Engineer: How does a nanobody grip a site that combines an exposed strand edge, hydrophobic side chains and an acidic helix? The target is coenzyme PQQ synthesis protein D (PqqD) from Nocardia.

Target sequence: MTPKQLADISVALQPHAVCRRTTSGLTMLFDRAKGVMYELNESASAIVELLSTDPMPVGQIVDTLCAQFEAPSEEIAADVQVFVDDFLEAGMLKTS

Starting nanobody, numbered sequentially rather than by an antibody scheme: QVQLQESGGGLVQAGDSLRLSCTTSGSLSEFRSVGWFRQAPGEEREFGASIRVTGILLYADSVKGRFTISRDNAKNTVYLQMNSLKAEDTAVYYCAAALPGGTVDVEDYDYWGQGTQVTVSS

Computed backbone of the complex, before any changes:
């Protein structure tokens, strides 16, 4: 799937994927089905926080992060795509 | 052919620390996930901790807060720092690497080291 085709797809956290923001501002993501915890980095924390309330199109995730980070938009889009693909395969995200 | 080699196991007392190393024959960036499983006598191999290509860290509930996983991409090495060791941490520790999609299941991991014994006496 190309980055533009992925941009129109909405993603959401699975019900068993529970996020919790720490006092440091980073996010912990818990997989209650498998009994593991994810320690997220700054960009992954930002993505999960956007998804914590509602599904979001991948393109909107990219646009929002471009406003927050100083990296080139193409690099942000690639990082979001890698994250989304990874967490869909891990069963922490779903398409909606 | 990818090869994984563990080191750093041994016999220690409860409360002690150990650091395990896993060196890969290829670049760490080739794998979706590199991490550690452990197998106590008579038990199935269970997930401990992993580091994903993105840098995101995973920990089983049983080791969170005591174990820390890290990597050195220049050395193609993943480390497991094990603190506050308990007798129930006694196991053979296996390094494992997954090319696609792996998280916590043994079946998700494509490459395995030979294992290093960790024994914690009380």
């Amino acid at each position: 799937m190309t980055p533009k085709q992925l941009a129109d797809i909405s993603v959401a956290l699975q019900p068993h994927a529970v996020c919790r923001r720490t006092t440091s501002g980073l996010t912990m993501l818990f997989d209650r089905a498998k009994g593991v915890m994810y320690e997220l980095n700054e960009s992954a924390s930002a993505i999960v926080e956007l998804l914590s309330t509602d599904p979001m199109p991948v393109g909107q995730i990219v646009d929002t992060l471009c406003a927050q980070f100083e990296a080139p938009s193409e690099e942000i889009a690639a990082d979001v795509q890698v994250f989304v693909d990874d967490f869909l395969e891990a069963g922490m995200l779903k398409t909606s | 052919q990818v090869q994984l080699q563990e080191s750093g196991g041994g016999l220690v007392q409860a409360g002690d620390s150990l650091r395990l190393s896993c060196t890969t024959s290829g670049s760490l960036s080739e794998f979706r996930s590199v991490g550690w499983f452990r197998q106590a006598p008579g038990e199935e191999r269970e997930f401990g901790a992993s580091i994903r290509v993105t840098g995101i860290l995973l920990y089983a509930d049983s080791v969170k807060g005591r174990f820390t996983i890290s990597r050195d991409n220049a050395k193609n090495t993943v480390y497991l720092q094990m603190n506050s060791l308990k007798a129930e941490d006694t196991a053979v520790y296996y390094c494992a690497a997954a090319l696609p999609g792996g998280t916590v299941d043994v079946e998700d991991y494509d490459y395995w080291g030979q294992g290093t014994q960790v024994t914690v006496s009380s």

Analyst: Every structure and effect on binding here is computed, not measured. Initially, binder Leu57, Tyr59 and Asp61 pair backbone to backbone with target Glu39, Met37 and Gly35. Binder Ile56 sits among hydrophobic residues, while Arg32 and Arg52 face the target's acidic helix.

Engineer: The first step puts tryptophan in place of Tyr59 in CDR2 and lysine in place of Gly101 in CDR3. Tyr59 also touches target Glu39, and Gly101 makes a backbone hydrogen bond to target Glu89. Is this bad news for binding?

Analyst: Yes, predicted binding falls, so the start remains the parent sequence. Trp59 keeps the strand pairing but leaves Glu39, and Lys101 touches Glu89 without the hydrogen bond. Either loss could matter.

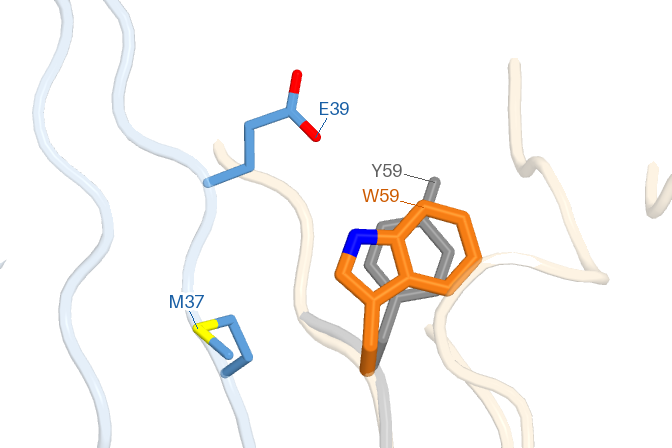
Tryptophan in place of Tyr59 near target Met37 and Glu39, with the old side chain gray, the new orange and target residues blue. These views use one predicted model apiece and draw its polar contacts as dashes; the discussion ignores those that don't recur across predictions.

Engineer: What is your verdict on glutamate in place of Arg52 with phenylalanine in place of Leu57, both in CDR2? Arg52 forms a salt bridge with target Asp86, and Leu57 pairs with target Glu39.

Analyst: Neutral; predicted binding is flat, and neither is kept. Glu52 has no lasting contact, while Phe57 adds packing against Glu39. The bridge may be dispensable, or its loss offset.

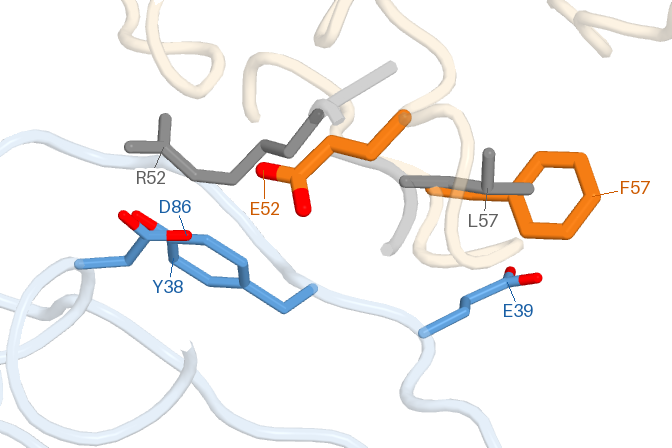
Glutamate in place of Arg52 and phenylalanine in place of Leu57, with target Tyr38, Glu39 and Asp86.

Engineer: Leu58 in CDR2 rests against target Tyr38. Does valine in place of Leu58 make a poorer binder than the parent sequence?

Analyst: No, a better one in the prediction, and it is carried forward. Val58 touches both Val36 and Tyr38 of the target, and binder Arg52 now reaches Tyr38 too. A smaller side chain probably fits more easily against this strand.

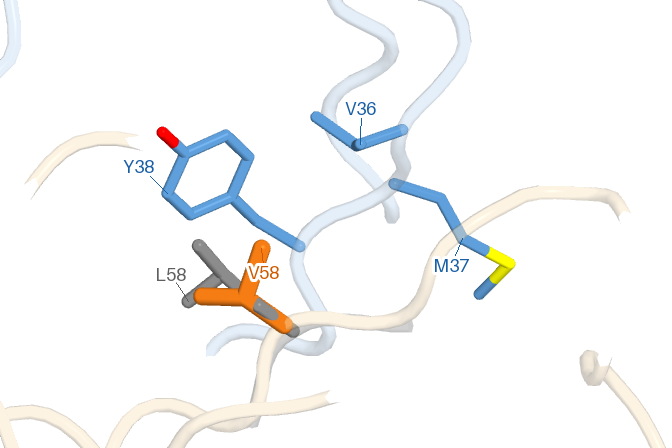
Valine in place of Leu58, with target Val36, Met37 and Tyr38.

Engineer: Is it bad news to put arginine in place of Thr54, now against target Asp86, and lysine in place of Val58, against target Val36 and Tyr38?

Analyst: Yes, predicted binding drops sharply, and both are discarded. No reliable pose emerges, so contacts cannot explain it. Burying lysine's charge against hydrophobic residues is one possible cause.

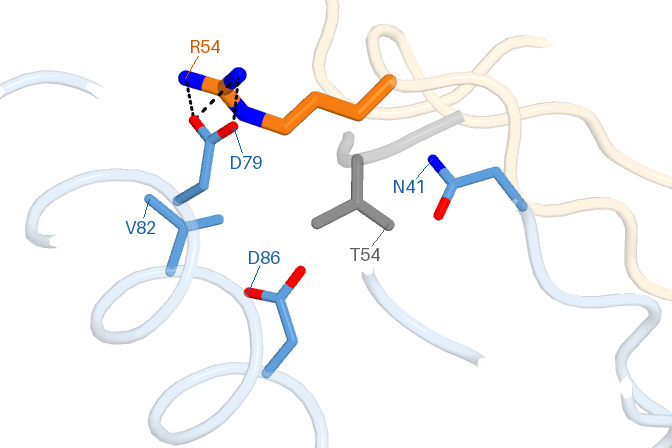
Arginine in place of Thr54, with target Asn41, Asp79, Val82 and Asp86.

Engineer: Arg32 in CDR1 touches target Asp86 and forms a salt bridge with target Glu89. How do you judge serine in place of Arg32?

Analyst: Neutral; computed binding is about level, and arginine stays. Ser32 makes no persistent contact, which suggests the bridge contributes little, as is common for charge pairs exposed to water.

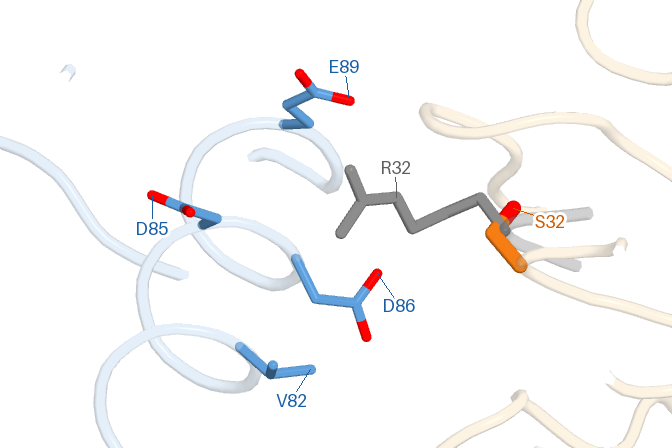
Serine in place of Arg32, with target Val82, Asp85, Asp86 and Glu89.

Engineer: Take phenylalanine in place of Leu57 alone, where the backbone pairs with target Glu39. Is that a poorer binder?

Analyst: No, it is predicted to be equivalent, and the parent sequence stands. Phe57 keeps the backbone bond and leans on Glu39, but that extra contact apparently buys little.

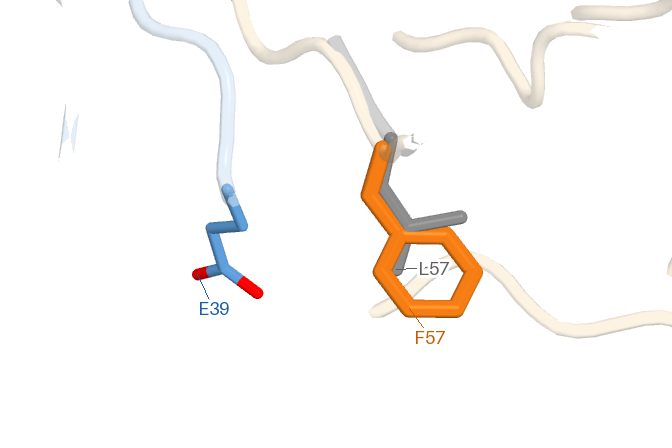
Phenylalanine in place of Leu57, with target Glu39.

Engineer: Is asparagine in place of Leu57, opposite the same target glutamate, bad news?

Analyst: Neither good nor bad for predicted binding, so leucine stays. Asn57 also keeps the bond and touches Glu39. With aliphatic, aromatic and polar residues faring alike, the backbone probably does the work here.

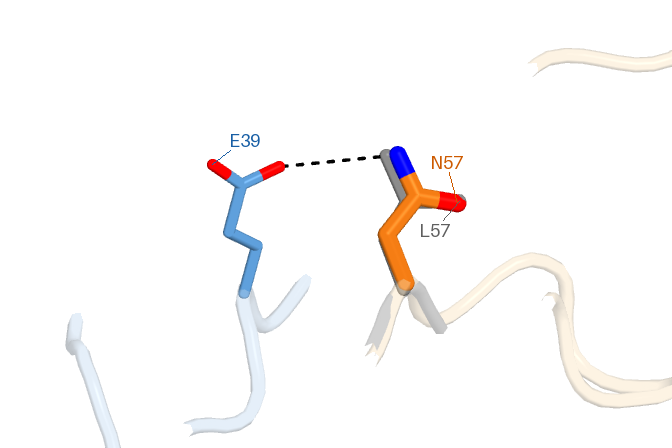
Asparagine in place of Leu57, with target Glu39.

Engineer: What verdict would you give isoleucine in place of Thr54, the CDR2 residue resting on target Asp86?

Analyst: Neutral; modelled binding is flat, and threonine stays. Ile54 touches target Phe83 and makes a backbone hydrogen bond to target Asn41. It may be tolerated because it shares threonine's beta-branched shape.

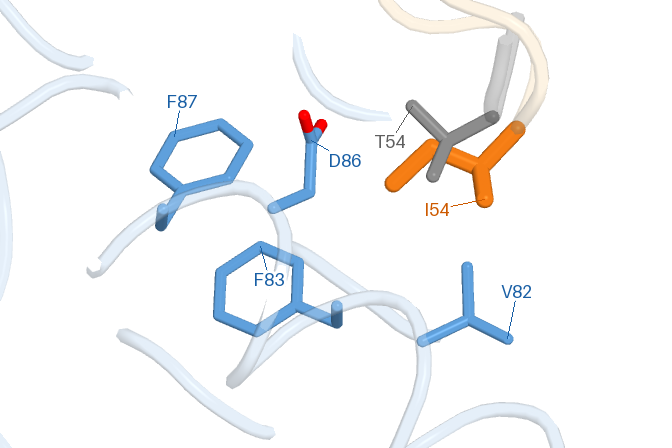
Isoleucine in place of Thr54, with target Val82, Phe83, Asp86 and Phe87.

Engineer: Ile56 in CDR2 nestles among target Tyr38, Leu40, Phe83 and Phe87. Does tyrosine in place of Ile56 give a poorer binder?

Analyst: Yes, poorer by prediction, and it is dropped. Of those partners Tyr56 retains only Phe87, while adding target Ala44. Its long ring and hydroxyl seem ill suited to this hydrophobic hollow.

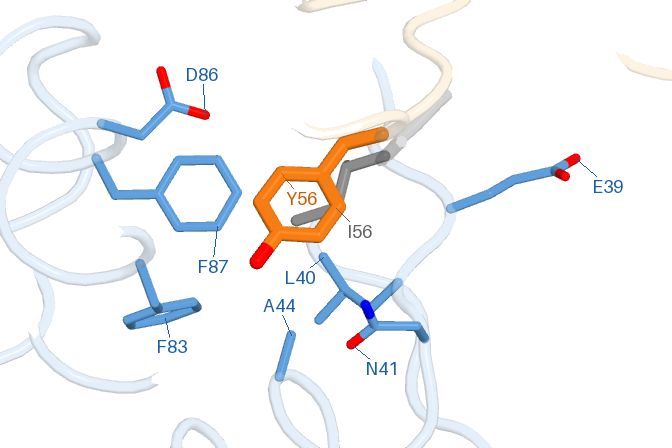
Tyrosine in place of Ile56, with target residues including Leu40, Ala44, Phe83 and Phe87.

Engineer: Next come leucine in place of Ile56, in that same hollow, and histidine in place of Arg52, which touches target Tyr38 and bridges to target Asp86. Bad news?

Analyst: Yes, expected binding is far weaker, and neither is kept. Leu56 holds only Leu40 and Phe87, His52 touches Asp86 without a salt bridge, and the binder's bonds to target Glu89 disappear. Poorer filling of the hollow is plausible, but the two effects cannot be separated.

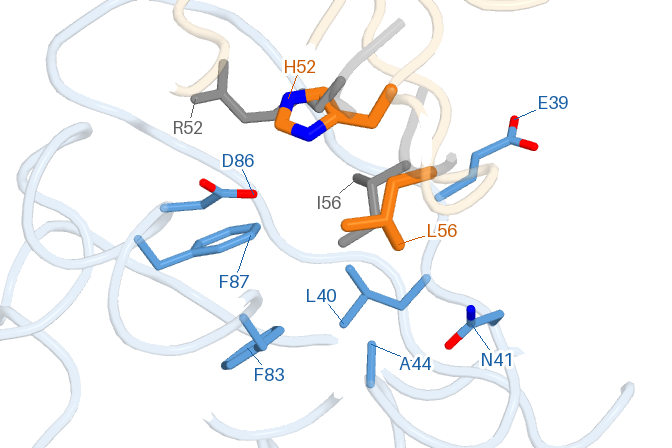
Histidine in place of Arg52 and leucine in place of Ile56, with target residues including Leu40, Phe83, Asp86 and Phe87.

Engineer: In CDR3, Gly101 hydrogen-bonds to target Glu89, and Val104 lies against target Lys34 and Val36. What is the verdict on arginine in place of Gly101 with isoleucine in place of Val104?

Analyst: Favourable; predicted binding goes up, and both join the parent sequence. Arg101 packs against Glu89 and forms a salt bridge with it, while Ile104 keeps valine's partners. Charge pairing, fuller packing or both could be responsible.

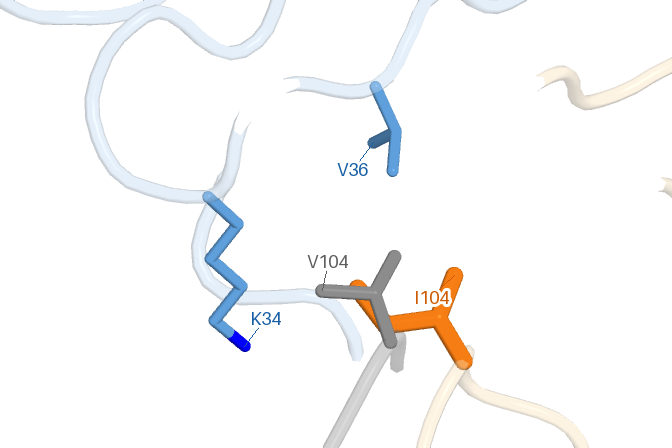
Isoleucine in place of Val104, with target Lys34 and Val36.

Engineer: Thr54 now makes a backbone hydrogen bond to target Asn41, and neighbouring Gly55 only grazes target Glu39. Is the binder poorer with histidine in place of Thr54 and leucine in place of Gly55?

Analyst: Yes, far poorer as modelled, so both are dropped. His54 keeps the bond and reaches target Val82, while Leu55 finds no stable partner. The contacts hardly explain the fall; perhaps the loop needs glycine's backbone freedom.

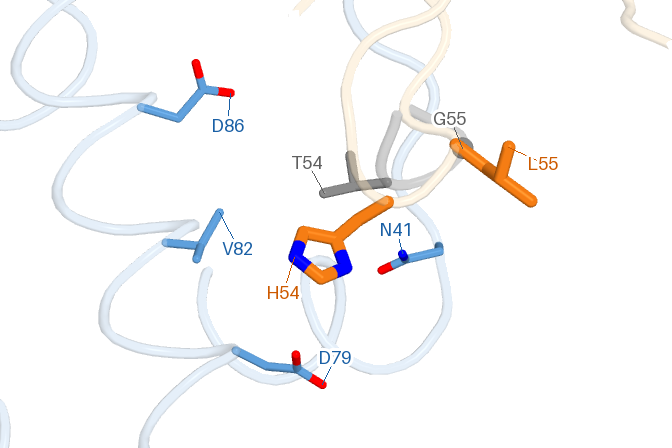
Histidine in place of Thr54 and leucine in place of Gly55, with target Asn41, Asp79, Val82 and Asp86.

Engineer: Arg52 bridges to target Asp86, and Gly102 in CDR3 just brushes target Glu89. Is tyrosine in place of Arg52 with proline in place of Gly102 bad news?

Analyst: No, it is good news for predicted binding, and both are carried forward. Tyr52 trades the salt bridge for contact with target Phe87, and Pro102 rests on Asp86. Aromatic packing and a stiffer loop may each help, though neither is isolated.

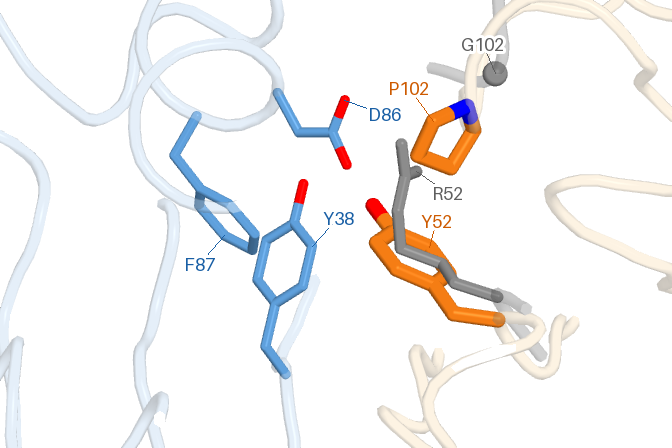
Tyrosine in place of Arg52 and proline in place of Gly102, with target Tyr38, Asp86 and Phe87.

Engineer: Tyr59 pairs with the backbone of target Met37 and lies against both Met37 and Glu39. How do you judge lysine in place of Tyr59?

Analyst: Neutral; computed binding holds level, and tyrosine stays. Lys59 preserves the backbone bond and exchanges the packing for a salt bridge with Glu39, apparently an even trade.

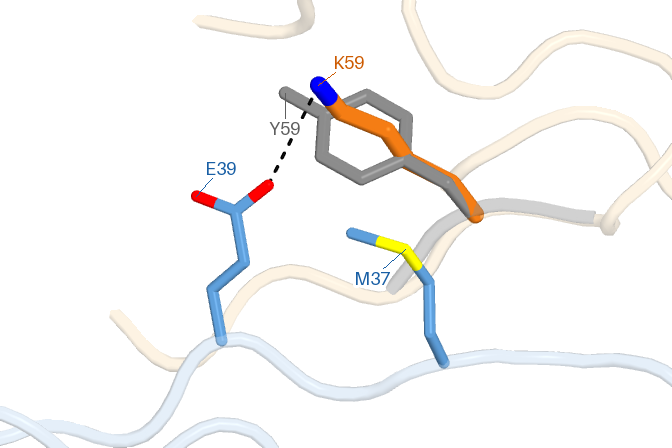
Lysine in place of Tyr59, with target Met37 and Glu39.

Engineer: Val58 touches target Val36 and Tyr38. Does alanine in place of Val58 make a poorer binder?

Analyst: No, an equivalent one by prediction, and valine stays. Ala58 touches only Tyr38. That suggests valine's advantage over leucine owes more to reduced bulk than to reaching Val36.

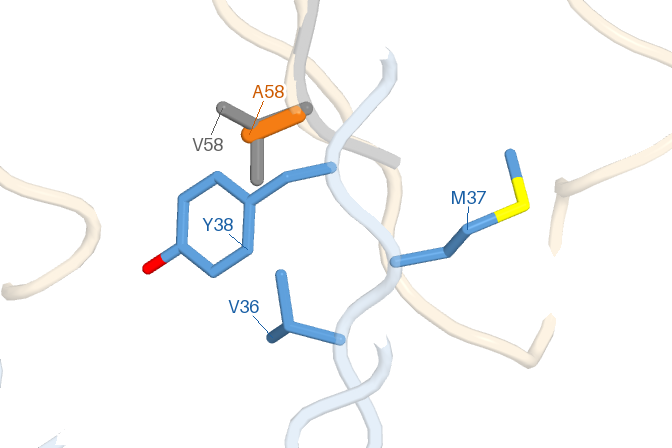
Alanine in place of Val58, with target Val36, Met37 and Tyr38.

Engineer: Thr54 bonds to target Asn41, and Pro102 rests on target Asp86. Is leucine in place of Thr54 with histidine in place of Pro102 bad news?

Analyst: Yes, predicted binding falls steeply, and neither is kept. Both retain those contacts, while Leu54 adds target Asp79, Val82 and Phe83, and His102 hydrogen-bonds to target Tyr38. These gains do not explain the result; lost loop rigidity or shielding Asp79 from water might.

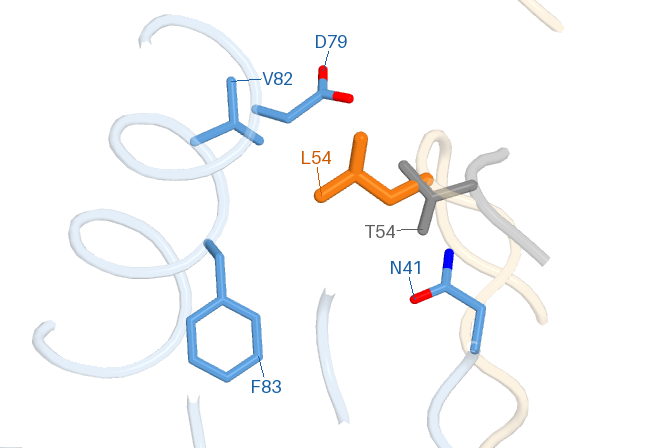
Leucine in place of Thr54, with target Asn41, Asp79, Val82 and Phe83.

Engineer: Which design comes out best overall?

Analyst: The one carrying Tyr52, Val58, Arg101, Pro102 and Ile104. It is predicted to bind far better than the start, with a confidently modelled interface.

Final sequence: QVQLQESGGGLVQAGDSLRLSCTTSGSLSEFRSVGWFRQAPGEEREFGASIYVTGILVYADSVKGRFTISRDNAKNTVYLQMNSLKAEDTAVYYCAAALPRPTIDVEDYDYWGQGTQVTVSS

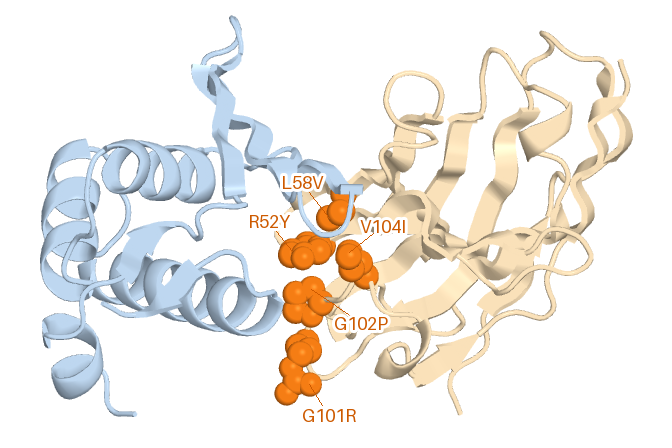
The whole final complex, with the target pale blue, the binder pale orange and side chains that differ from the start as orange spheres.

Engineer: So what does this target want from a binder?

Analyst: The predictions favour backbone pairing with the target strand through binder positions 57, 59 and 61, with varied side chains tolerated at 57 and tyrosine or lysine at 59. They favour a small nonpolar residue at 58 against target Tyr38, and isoleucine at 56 against target Tyr38, Leu40 and Phe87.

Binder Tyr52 with Pro102, against target Phe87 and Asp86, is favoured as a pair. So is Arg101 with Ile104, against target Glu89, Lys34 and Val36. Fit seems to matter more than charge, since the Arg32 bridge appears dispensable and Arg101 ends up touching Glu89 without one.

The predictions argue against tyrosine at 56. Less certainly, because these replacements come in pairs, they discourage leucine at 56, lysine at 58, tryptophan at 59, arginine, histidine or leucine at 54, and giving up Gly55 or Pro102.